Scientist: The site on this carbonic anhydrase features a helical phenylalanine near the N-terminus, and the binder is an antibody Fv.

Target: MFMNFVGFADVLSSWEKLLEGNKRFISGNLAKKDFSLEKRKELLKGQKPYAVVVGCSDSRVPPEIIFDQGLGDIFVIRVAGNVLDPVSLGSIEYAVEHLKTPLIVILGHTRCGAVQATIHSHGKAEGNLKAIVEKIMPAVANAKKVAKSEEDLLNKAIEENVKLQKEFMLKNSKIINKYVRANKVQIVMAIYDLETGEVKIIK

Starting Fv: VH: QVQLQQSGPGLVKPSGTLSLTCAVSGASINDIALISWVRQSPGRGLEWIGGILLNDYTIYSPSLKSRVTMSVDQPKNQFSLHLTSVTAADTAVYYCARVTYKGTYWGQGTLVTVSS VL: DIQLTQSPSSLSVSVGDRVTITCRASQAIGNKLAWYQQKPGKAPKLLLYAASNLASGVPSRFSGSGSGTDFTLTISSLQPEDFATYYCQHVGDYLFFGGGTKVEIK

Predicted complex (target, then binder):
């Protein structure tokens, strides 16, 4: 019986690799990556990503680039506003349970267009964008209670949205909740700064 | 570059509470993936006390869990250890530590003696 | 809980000797083992991580091997500065240490 899939040493290793990659991205000293046929053949045996990154679809926030990662290194879910639903939860659950991925990073970013749109639309949107706006609205409502300016409102809503998606994940996934409670998976909340390129943990 | 500086009393009375603080300089404590406390007594070598992972999850050694509390003070860039109901067996050099993927980096150590 | 048993508890050796220290885990731990050197009055210093990787600034005479339950630290030719106590540490759900091996002058 396999009772111990991951330890916090794996979480520590995963997070440090992402941070080191982000430092290389910021400095422009990118690592050489293996895109060879030999690497692709190796990966035919399977994938072992060491982190799941839930990020925004914003073209300025590609996780593999901002963390300087190669083929097979990270498992990526991207949706406008980095929101979660049952389909995206299914993807995360696959990585956690079947791939034994020890780290989930919920990554918001500064100047997030989906959060901005939610603030200015007052919860109204056309078509399927409504589904995204509705998921962000509770974070905007919470941010309004404490925001001191329009800029502060956007920044606080971006952070509250990341927190809201963590709460949604834990409430709506028995699988993820089980692994987190057993200390087999850790969830990190972070913000990517579009200007500096830096990823910072939030609480 | 990152430095750990310990502080706290070196003498604690039996049944009292051992309290130590570790100040972090050269980095924000929020940027340290795992902070930890370790002690070393003459009879038992190195003993891990506990740690705080990603500034969120606290894990204590099972042998000390009932008596130990660790905490982070983000505004002061510090973390702390409290060990209750101490006896002579708790006399040791106490280290705070920063644990990375590539190993552990230690504070200077604080001798704490439990004596009347 | 995983227990680490180091052997021997002490060694009397001469400069130039090949030194071998073992660490046995009570359960399989993959390569999640670190080795530390400690001199009197000083904090431990990392020698090896992930069983076999040398830490920065550690001389090449230090090497590590093993996976699963049985691990070895080897010093190929002992130098005067290598007289110290050596500890293994499991880096898993907990960060437990072995009991130590003291390497002394013969």
């Amino acid at each position: 019986m396999f009772m111990n899939f991951v330890g916090f040493a794996d979480v520590l290793s995963s997070w440090e690799k992402l941070l080191e990659g982000n430092k290389r991205f910021i400095s422009g000293n990118l690592a050489k990556k293996d895109f060879s046929l030999e690497k692709r053949k190796e990966l035919l045996k399977g994938q072992k990503p060491y982190a799941v990154v839930v990020g925004c679809s914003d073209s300025r926030v590609p996780p593999e680039i901002i963390f300087d990662q190669g083929l097979g290194d990270i498992f990526v879910i991207r949706v406008a506003g980095n929101v979660l639903d049952p389909v995206s939860l299914g993807s995360i659950e696959y990585a956690v349970e079947h791939l034994k991925t020890p780290l989930i990073v919920i990554l918001g970013h500064t100047r997030c267009g989906a959060v901005q749109a939610t603030i200015h639309s007052h919860g109204k949107a056309e078509g399927n964008l409504k589904a995204i706006v509705e998921k962000i609205m509770p974070a905007v409502a919470n941010a309004k209670k404490v925001a001191k300016s329009e800029e502060d409102l956007l920044n606080k809503a971006i952070e509250e949205n990341v927190k809201l998606q963590k709460e949604f994940m834990l409430k709506n996934s028995k699988i993820i909740n089980k692994y987190v409670r057993a200390n087999k998976v850790q969830i990190v909340m972070a913000i990517y700064d579009l200007e500096t390129g830096e990823v910072k943990i939030i609480k | 570059q990152v430095q750990l500086q310990q502080s706290g009393p070196g003498l604690v009375k039996p049944s009292g509470t051992l309290s130590l603080t570790c100040a972090v300089s050269g980095a924000s404590i929020n940027d340290i993936a795992l902070i930890s406390w370790v002690r070393q007594s003459p009879g038992r070598g190195l003993e891990w006390i506990g740690g705080i992972l990603l500034n969120d999850y606290t894990i204590y050694s099972p042998s000390l869990k009932s008596r130990v509390t660790m905490s982070v003070d983000q505004p002061k860039n510090q973390f702390s250890l409290h060990l209750t109901s101490v006896t002579a067996a708790d006399t040791a050099v106490y280290y705070c530590a920063r644990v990375t993927y590539k190993g552990t980096y230690w504070g200077q150590g604080t001798l704490v003696t439990v004596s009347s | 809980d995983i227990q680490l048993t180091q052997s021997p508890s002490s060694l009397s050796v001469s400069v130039g000797d090949r030194v071998t220290i073992t660490c046995r885990a009570s359960q399989a731990i993959g390569n999640k083992l670190a080795w530390y050197q400690q001199k009197p009055g000083k904090a431990p210093k990392l020698l090896l991580y992930a069983a076999s990787n040398l830490a920065s600034g550690v001389p090449s005479r230090f090497s590590g091997s093993g996976s699963g339950t049985d691990f070895t630290l080897t010093i190929s030719s002992l130098q005067p500065e290598d007289f110290a106590t050596y500890y293994c540490q499991h880096v898993g759900d907990y960060l437990f240490f072995g009991g130590g091996t003291k390497v002394e002058i013969k």

Colleague: That is target Phe8, and nonpolar residues from both antibody chains surround it. Every structure and binding outcome here is predicted, not measured. Numbering runs sequentially along each chain, and residues without a heavy-chain or light-chain label are the target's.

Scientist: The first mutant combines heavy-chain Asn30His with light-chain Tyr94Trp and Leu95Ala. The asparagine grazes Ile201, the tyrosine grazes Phe8, and the leucine rests against Phe8. Which way does predicted affinity move?

Colleague: Likely downward, so the starting design remains the baseline. No reliable pose emerges, and the edits' effects can't be separated.

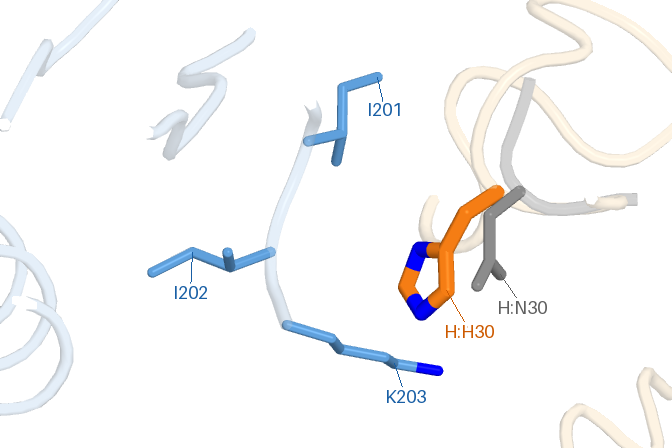
Heavy-chain Asn30His near Ile201, Ile202 and Lys203, with the old side chain gray, the new one orange and target residues blue. Throughout, dashed lines are the polar contacts of just the one model drawn; a bond that most other predictions lack is treated as absent in the text.

Scientist: Heavy-chain Asp56, in CDR-H2, brushes Lys203. Would Asp56Leu be expected to bind more weakly or more strongly?

Colleague: Probably neither, so it isn't kept. The leucine lies against Lys203, and heavy-chain Tyr57 hydrogen-bonds to the Ile187 backbone, but the extra contacts bring no evident benefit.

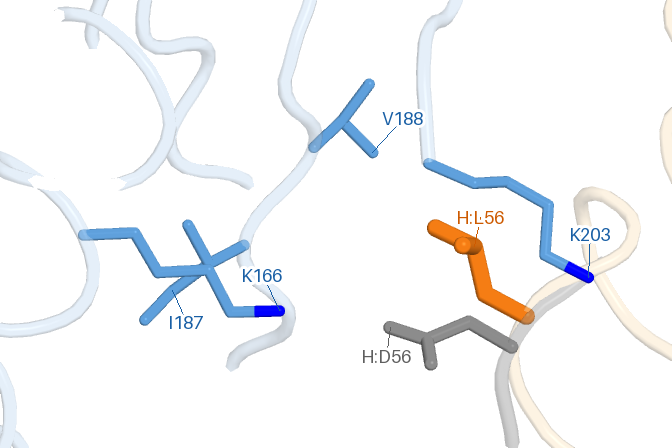
Heavy-chain Asp56Leu with Lys166, Ile187, Val188 and Lys203.

Scientist: Heavy-chain Tyr57 leans on Gln186. Is Tyr57His predicted to be a stronger or weaker binder?

Colleague: Stronger, by prediction, and it becomes the baseline. Histidine hydrogen-bonds to Asn183 and heavy-chain Asp56 to Gln186, though heavy-chain Asn55 loses its bond to Lys203. The smaller polar ring may fit this polar patch better.

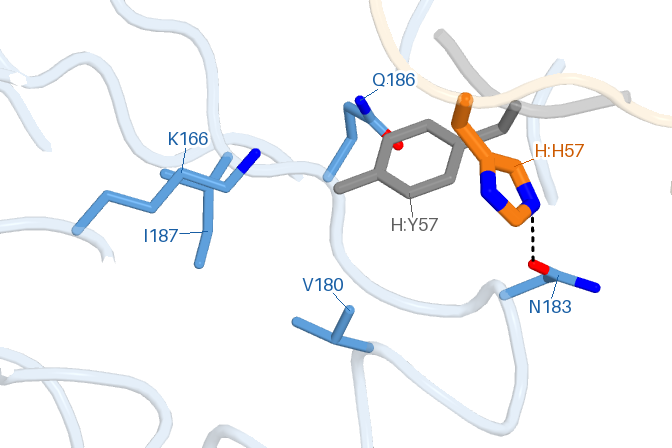
Heavy-chain Tyr57His with Val180, Asn183 and Gln186.

Scientist: Light-chain Leu95, in CDR-L3, sits against Phe8. Is binding preserved with Leu95Lys?

Colleague: No, predicted binding falls sharply, and the baseline stands. There is no trustworthy pose to inspect, but burying a charge in the nonpolar cluster around Phe8 is plausibly costly.

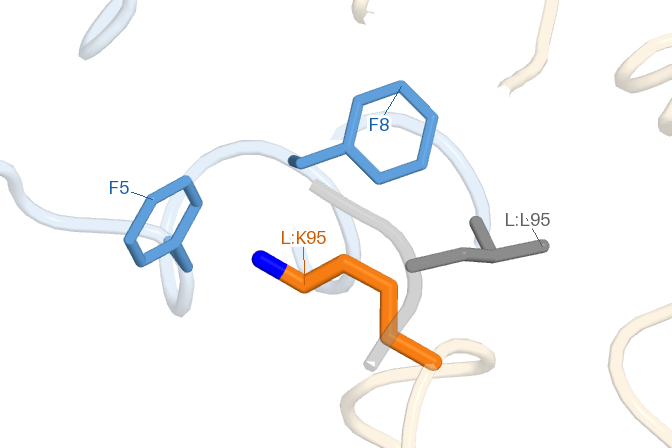
Light-chain Leu95Lys with Phe5 and Phe8.

Scientist: Next come heavy-chain Ile32Phe and Ile35Trp with light-chain Val91Leu. Neither CDR-H1 isoleucine steadily touches the target, while the valine meets Phe8 and Ala9. Does complementarity improve?

Colleague: Yes, modelled binding improves, and all three edits carry forward. The pose shifts, and the phenylalanine nestles among Val11, Leu12, Trp15, Leu103, Val188 and Ile201. Light-chain Leu91 forms a backbone-to-backbone hydrogen bond with Ala9, while the new tryptophan makes no steady contact. Filling that hydrophobic pocket probably helps, although no edit is isolated.

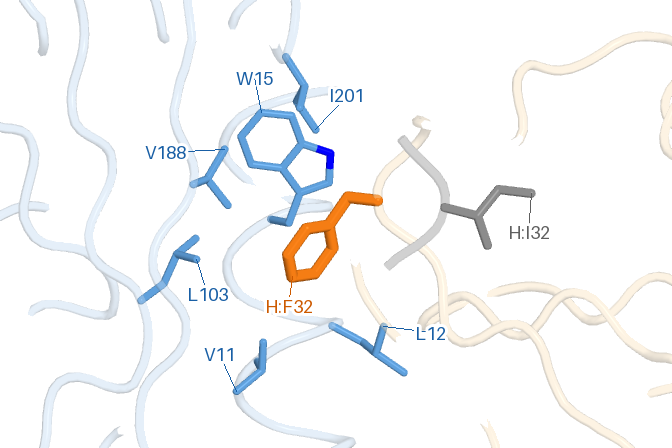
Heavy-chain Ile32Phe among Val11, Leu12, Trp15, Leu103, Val188 and Ile201, with the old binder laid onto the new pose.

Scientist: Heavy-chain Ala33 only just reaches Leu12. How would modelled binding shift with Ala33Ile?

Colleague: It would likely weaken, so alanine stays. Isoleucine gains no firmer contact, while heavy-chain Phe32 trades Leu12 for Gln186 and heavy-chain Tyr101 leaves Glu16. The added bulk may displace its neighbors.

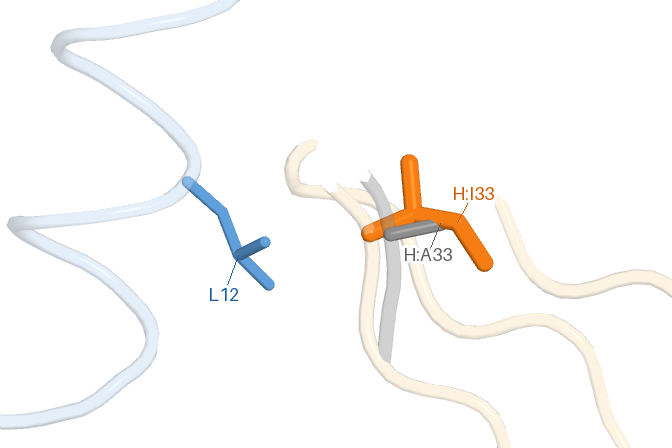
Heavy-chain Ala33Ile beside Leu12.

Scientist: Heavy-chain Phe32 occupies the pocket, and light-chain Lys32, in CDR-L1, touches Ala9 and salt-bridges Asp10. Where do heavy-chain Phe32Val and light-chain Lys32Ala together send predicted affinity?

Colleague: Likely downward, so the baseline holds. Valine reaches only Trp15, alanine has no steady contact, and the backbone bond to Ala9 disappears. An underfilled pocket is a plausible cause, but the edits are confounded.

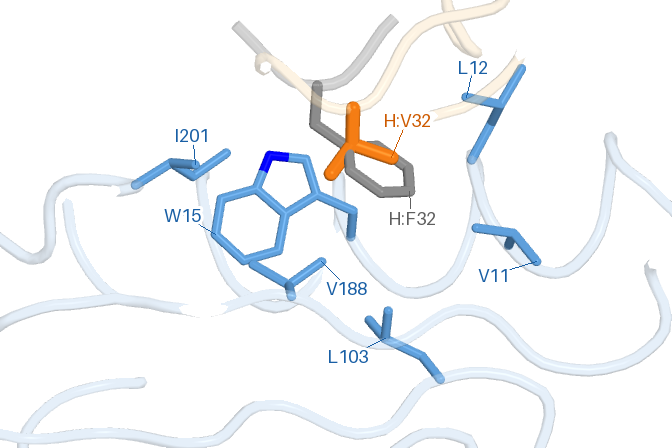
Heavy-chain Phe32Val among Val11, Leu12, Trp15, Leu103, Val188 and Ile201.

Scientist: Heavy-chain Asn30 now rests on Lys203, and light-chain Leu91 holds Ala9. Would heavy-chain Asn30Gln plus light-chain Leu91Thr be predicted to bind more weakly or more strongly?

Colleague: Much more weakly, most likely, and both are dropped. Glutamine keeps Lys203, but threonine scarcely reaches Ala9 and loses the backbone bond, while light-chain Leu95 leaves Phe8. A side chain branching next to the backbone may distort CDR-L3.

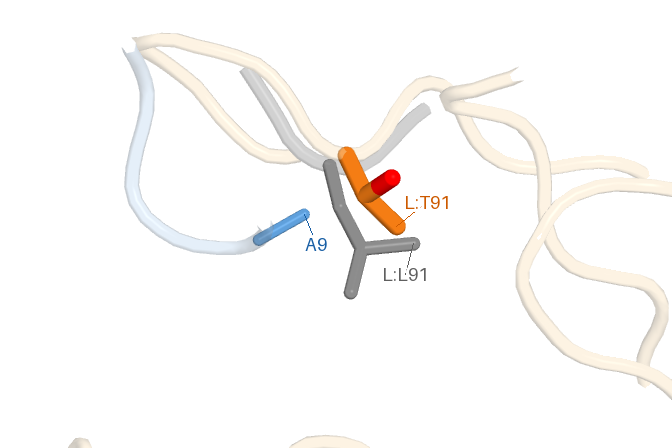
Light-chain Leu91Thr beside Ala9.

Scientist: Consider heavy-chain Leu53Ser, Ile59Trp and Val99Trp. The leucine contacts Gln186, the isoleucine meets Phe8 and Asn183, and the valine skims Leu12. Is this mutant stronger or weaker?

Colleague: Weaker in the prediction, so none is kept. All three new residues touch Phe8, and heavy-chain Trp99 also reaches Ala9 and Leu12. However, heavy-chain Tyr101 and Lys102 stop packing against Glu16, despite a new hydrogen bond there. The large rings may crowd CDR-H3 out of position.

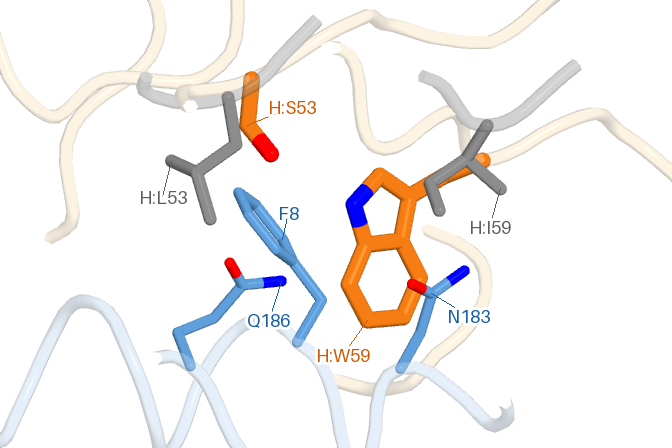
Heavy-chain Ile59Trp and Leu53Ser with Phe8, Asn183 and Gln186.

Scientist: Take heavy-chain Ile59Val alone, at that same contact with Phe8 and Asn183. Is binding preserved?

Colleague: Preserved and improved, as computed, making this the baseline. Valine keeps Phe8 and releases Asn183. Trimming a carbon may ease crowding, though the contacts don't clearly explain the gain.

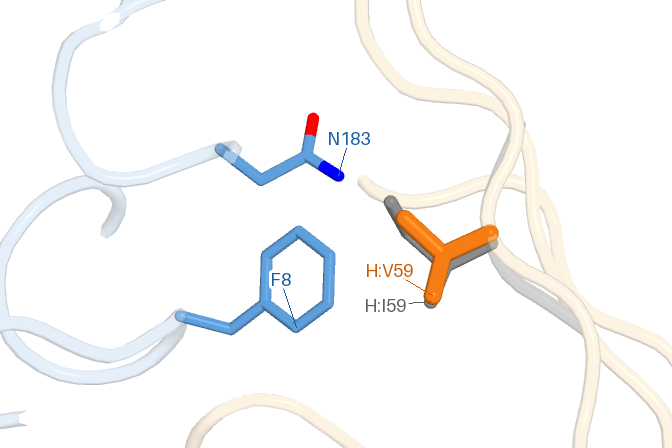
Heavy-chain Ile59Val with Phe8 and Asn183.

Scientist: Heavy-chain Tyr101, in CDR-H3, lies along Leu12, Ser13 and Glu16. Does Tyr101Leu improve the fit?

Colleague: No, predicted binding worsens greatly, so tyrosine stays. Leucine retains Leu12 and Ser13 but misses Glu16. This partly polar helix face seems to suit a long ring with a polar tip.

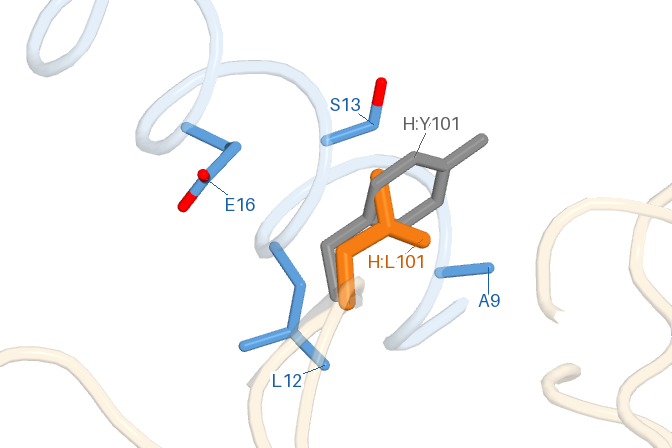
Heavy-chain Tyr101Leu with Ala9, Leu12, Ser13 and Glu16.

Scientist: Heavy-chain Lys102 touches Glu16 and salt-bridges Glu20, while light-chain Leu91 bonds to Ala9. How would computed binding shift with heavy-chain Lys102Ile and light-chain Leu91Ile?

Colleague: It would likely weaken greatly, so the baseline is unchanged. Heavy-chain Ile102 keeps Glu16 and light-chain Ile91 meets Phe8 and Ala9, but the salt bridge and backbone bond both vanish. Either loss could be responsible.

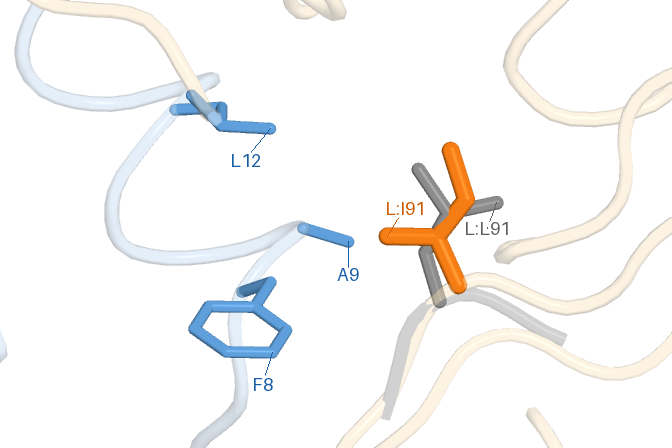
Light-chain Leu91Ile with Phe8, Ala9 and Leu12.

Scientist: Now pair heavy-chain Thr58Pro with light-chain Lys32Ala. The threonine has no steady contact, whereas the lysine touches Ala9, salt-bridges Asp10 and hydrogen-bonds to the Phe5 backbone. Which way does predicted affinity go?

Colleague: Likely upward, and both join the baseline. Proline has no steady contact either, and alanine merely grazes Ala9, but heavy-chain Asp56 regains its bond to Gln186. Proline might stiffen CDR-H2, and the lysine's bonds may hardly repay the cost of shedding water. Since the alanine also appears in a mutant predicted to be weaker, it can't be credited alone.

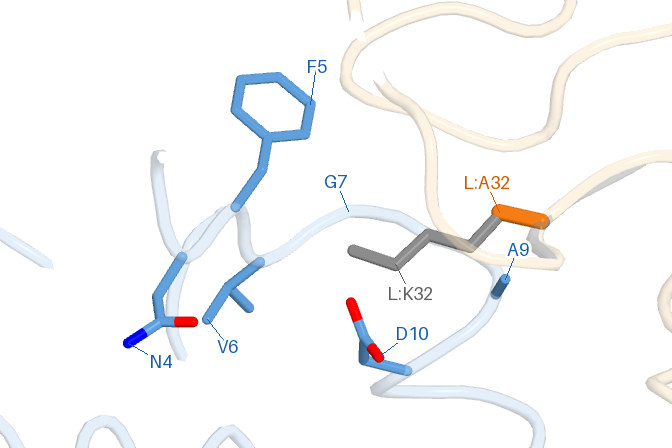
Light-chain Lys32Ala with Phe5, Ala9 and Asp10.

Scientist: Light-chain Leu95 still rests on Phe8. Would Leu95Gly be expected to bind more weakly or more strongly?

Colleague: Probably about equally, so leucine stays. Glycine gives up the contact, but heavy-chain Trp48 and Leu53 now meet Phe8, perhaps compensating. That suggests lysine's trouble here is its charge, although the baselines differ.

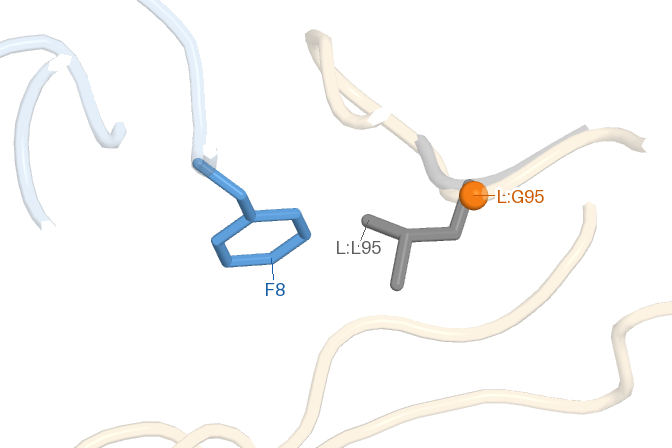
Light-chain Leu95Gly beside Phe8.

Scientist: Which design is best overall?

Colleague: The one carrying heavy-chain Ile32Phe, Ile35Trp, Tyr57His, Thr58Pro and Ile59Val, with light-chain Lys32Ala and Val91Leu. It is predicted to bind far better than the start, with a confidently modelled interface.

Final Fv: VH: QVQLQQSGPGLVKPSGTLSLTCAVSGASINDFALWSWVRQSPGRGLEWIGGILLNDHPVYSPSLKSRVTMSVDQPKNQFSLHLTSVTAADTAVYYCARVTYKGTYWGQGTLVTVSS VL: DIQLTQSPSSLSVSVGDRVTITCRASQAIGNALAWYQQKPGKAPKLLLYAASNLASGVPSRFSGSGSGTDFTLTISSLQPEDFATYYCQHLGDYLFFGGGTKVEIK

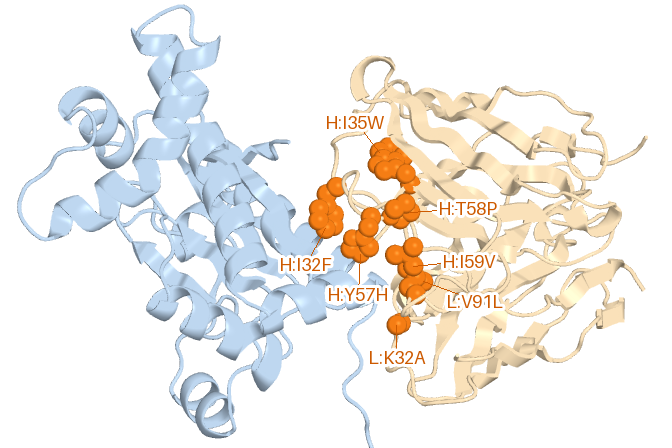
The whole final complex, with the target pale blue, the binder pale orange and side chains that differ from the start as orange spheres.

Scientist: So what does this target want from a binder?

Colleague: The predictions favor an aromatic ring at heavy-chain 32 for the pocket beside Trp15, and leucine at light-chain 91 with its backbone bonded to Ala9. Lysine at heavy-chain 102 appears to suit the nearby glutamates. Those preferences come from combined edits. Single edits support tyrosine at heavy-chain 101 along the helix, histidine at heavy-chain 57 facing Asn183, and small side chains at heavy-chain 33 and 59.

They also favor uncharged, mostly nonpolar surroundings for Phe8, which different residues can supply. They argue against lysine at light-chain 95 and, less certainly, beta-branched residues at light-chain 91. Extra bulk is best avoided where it gains contacts by displacing existing ones.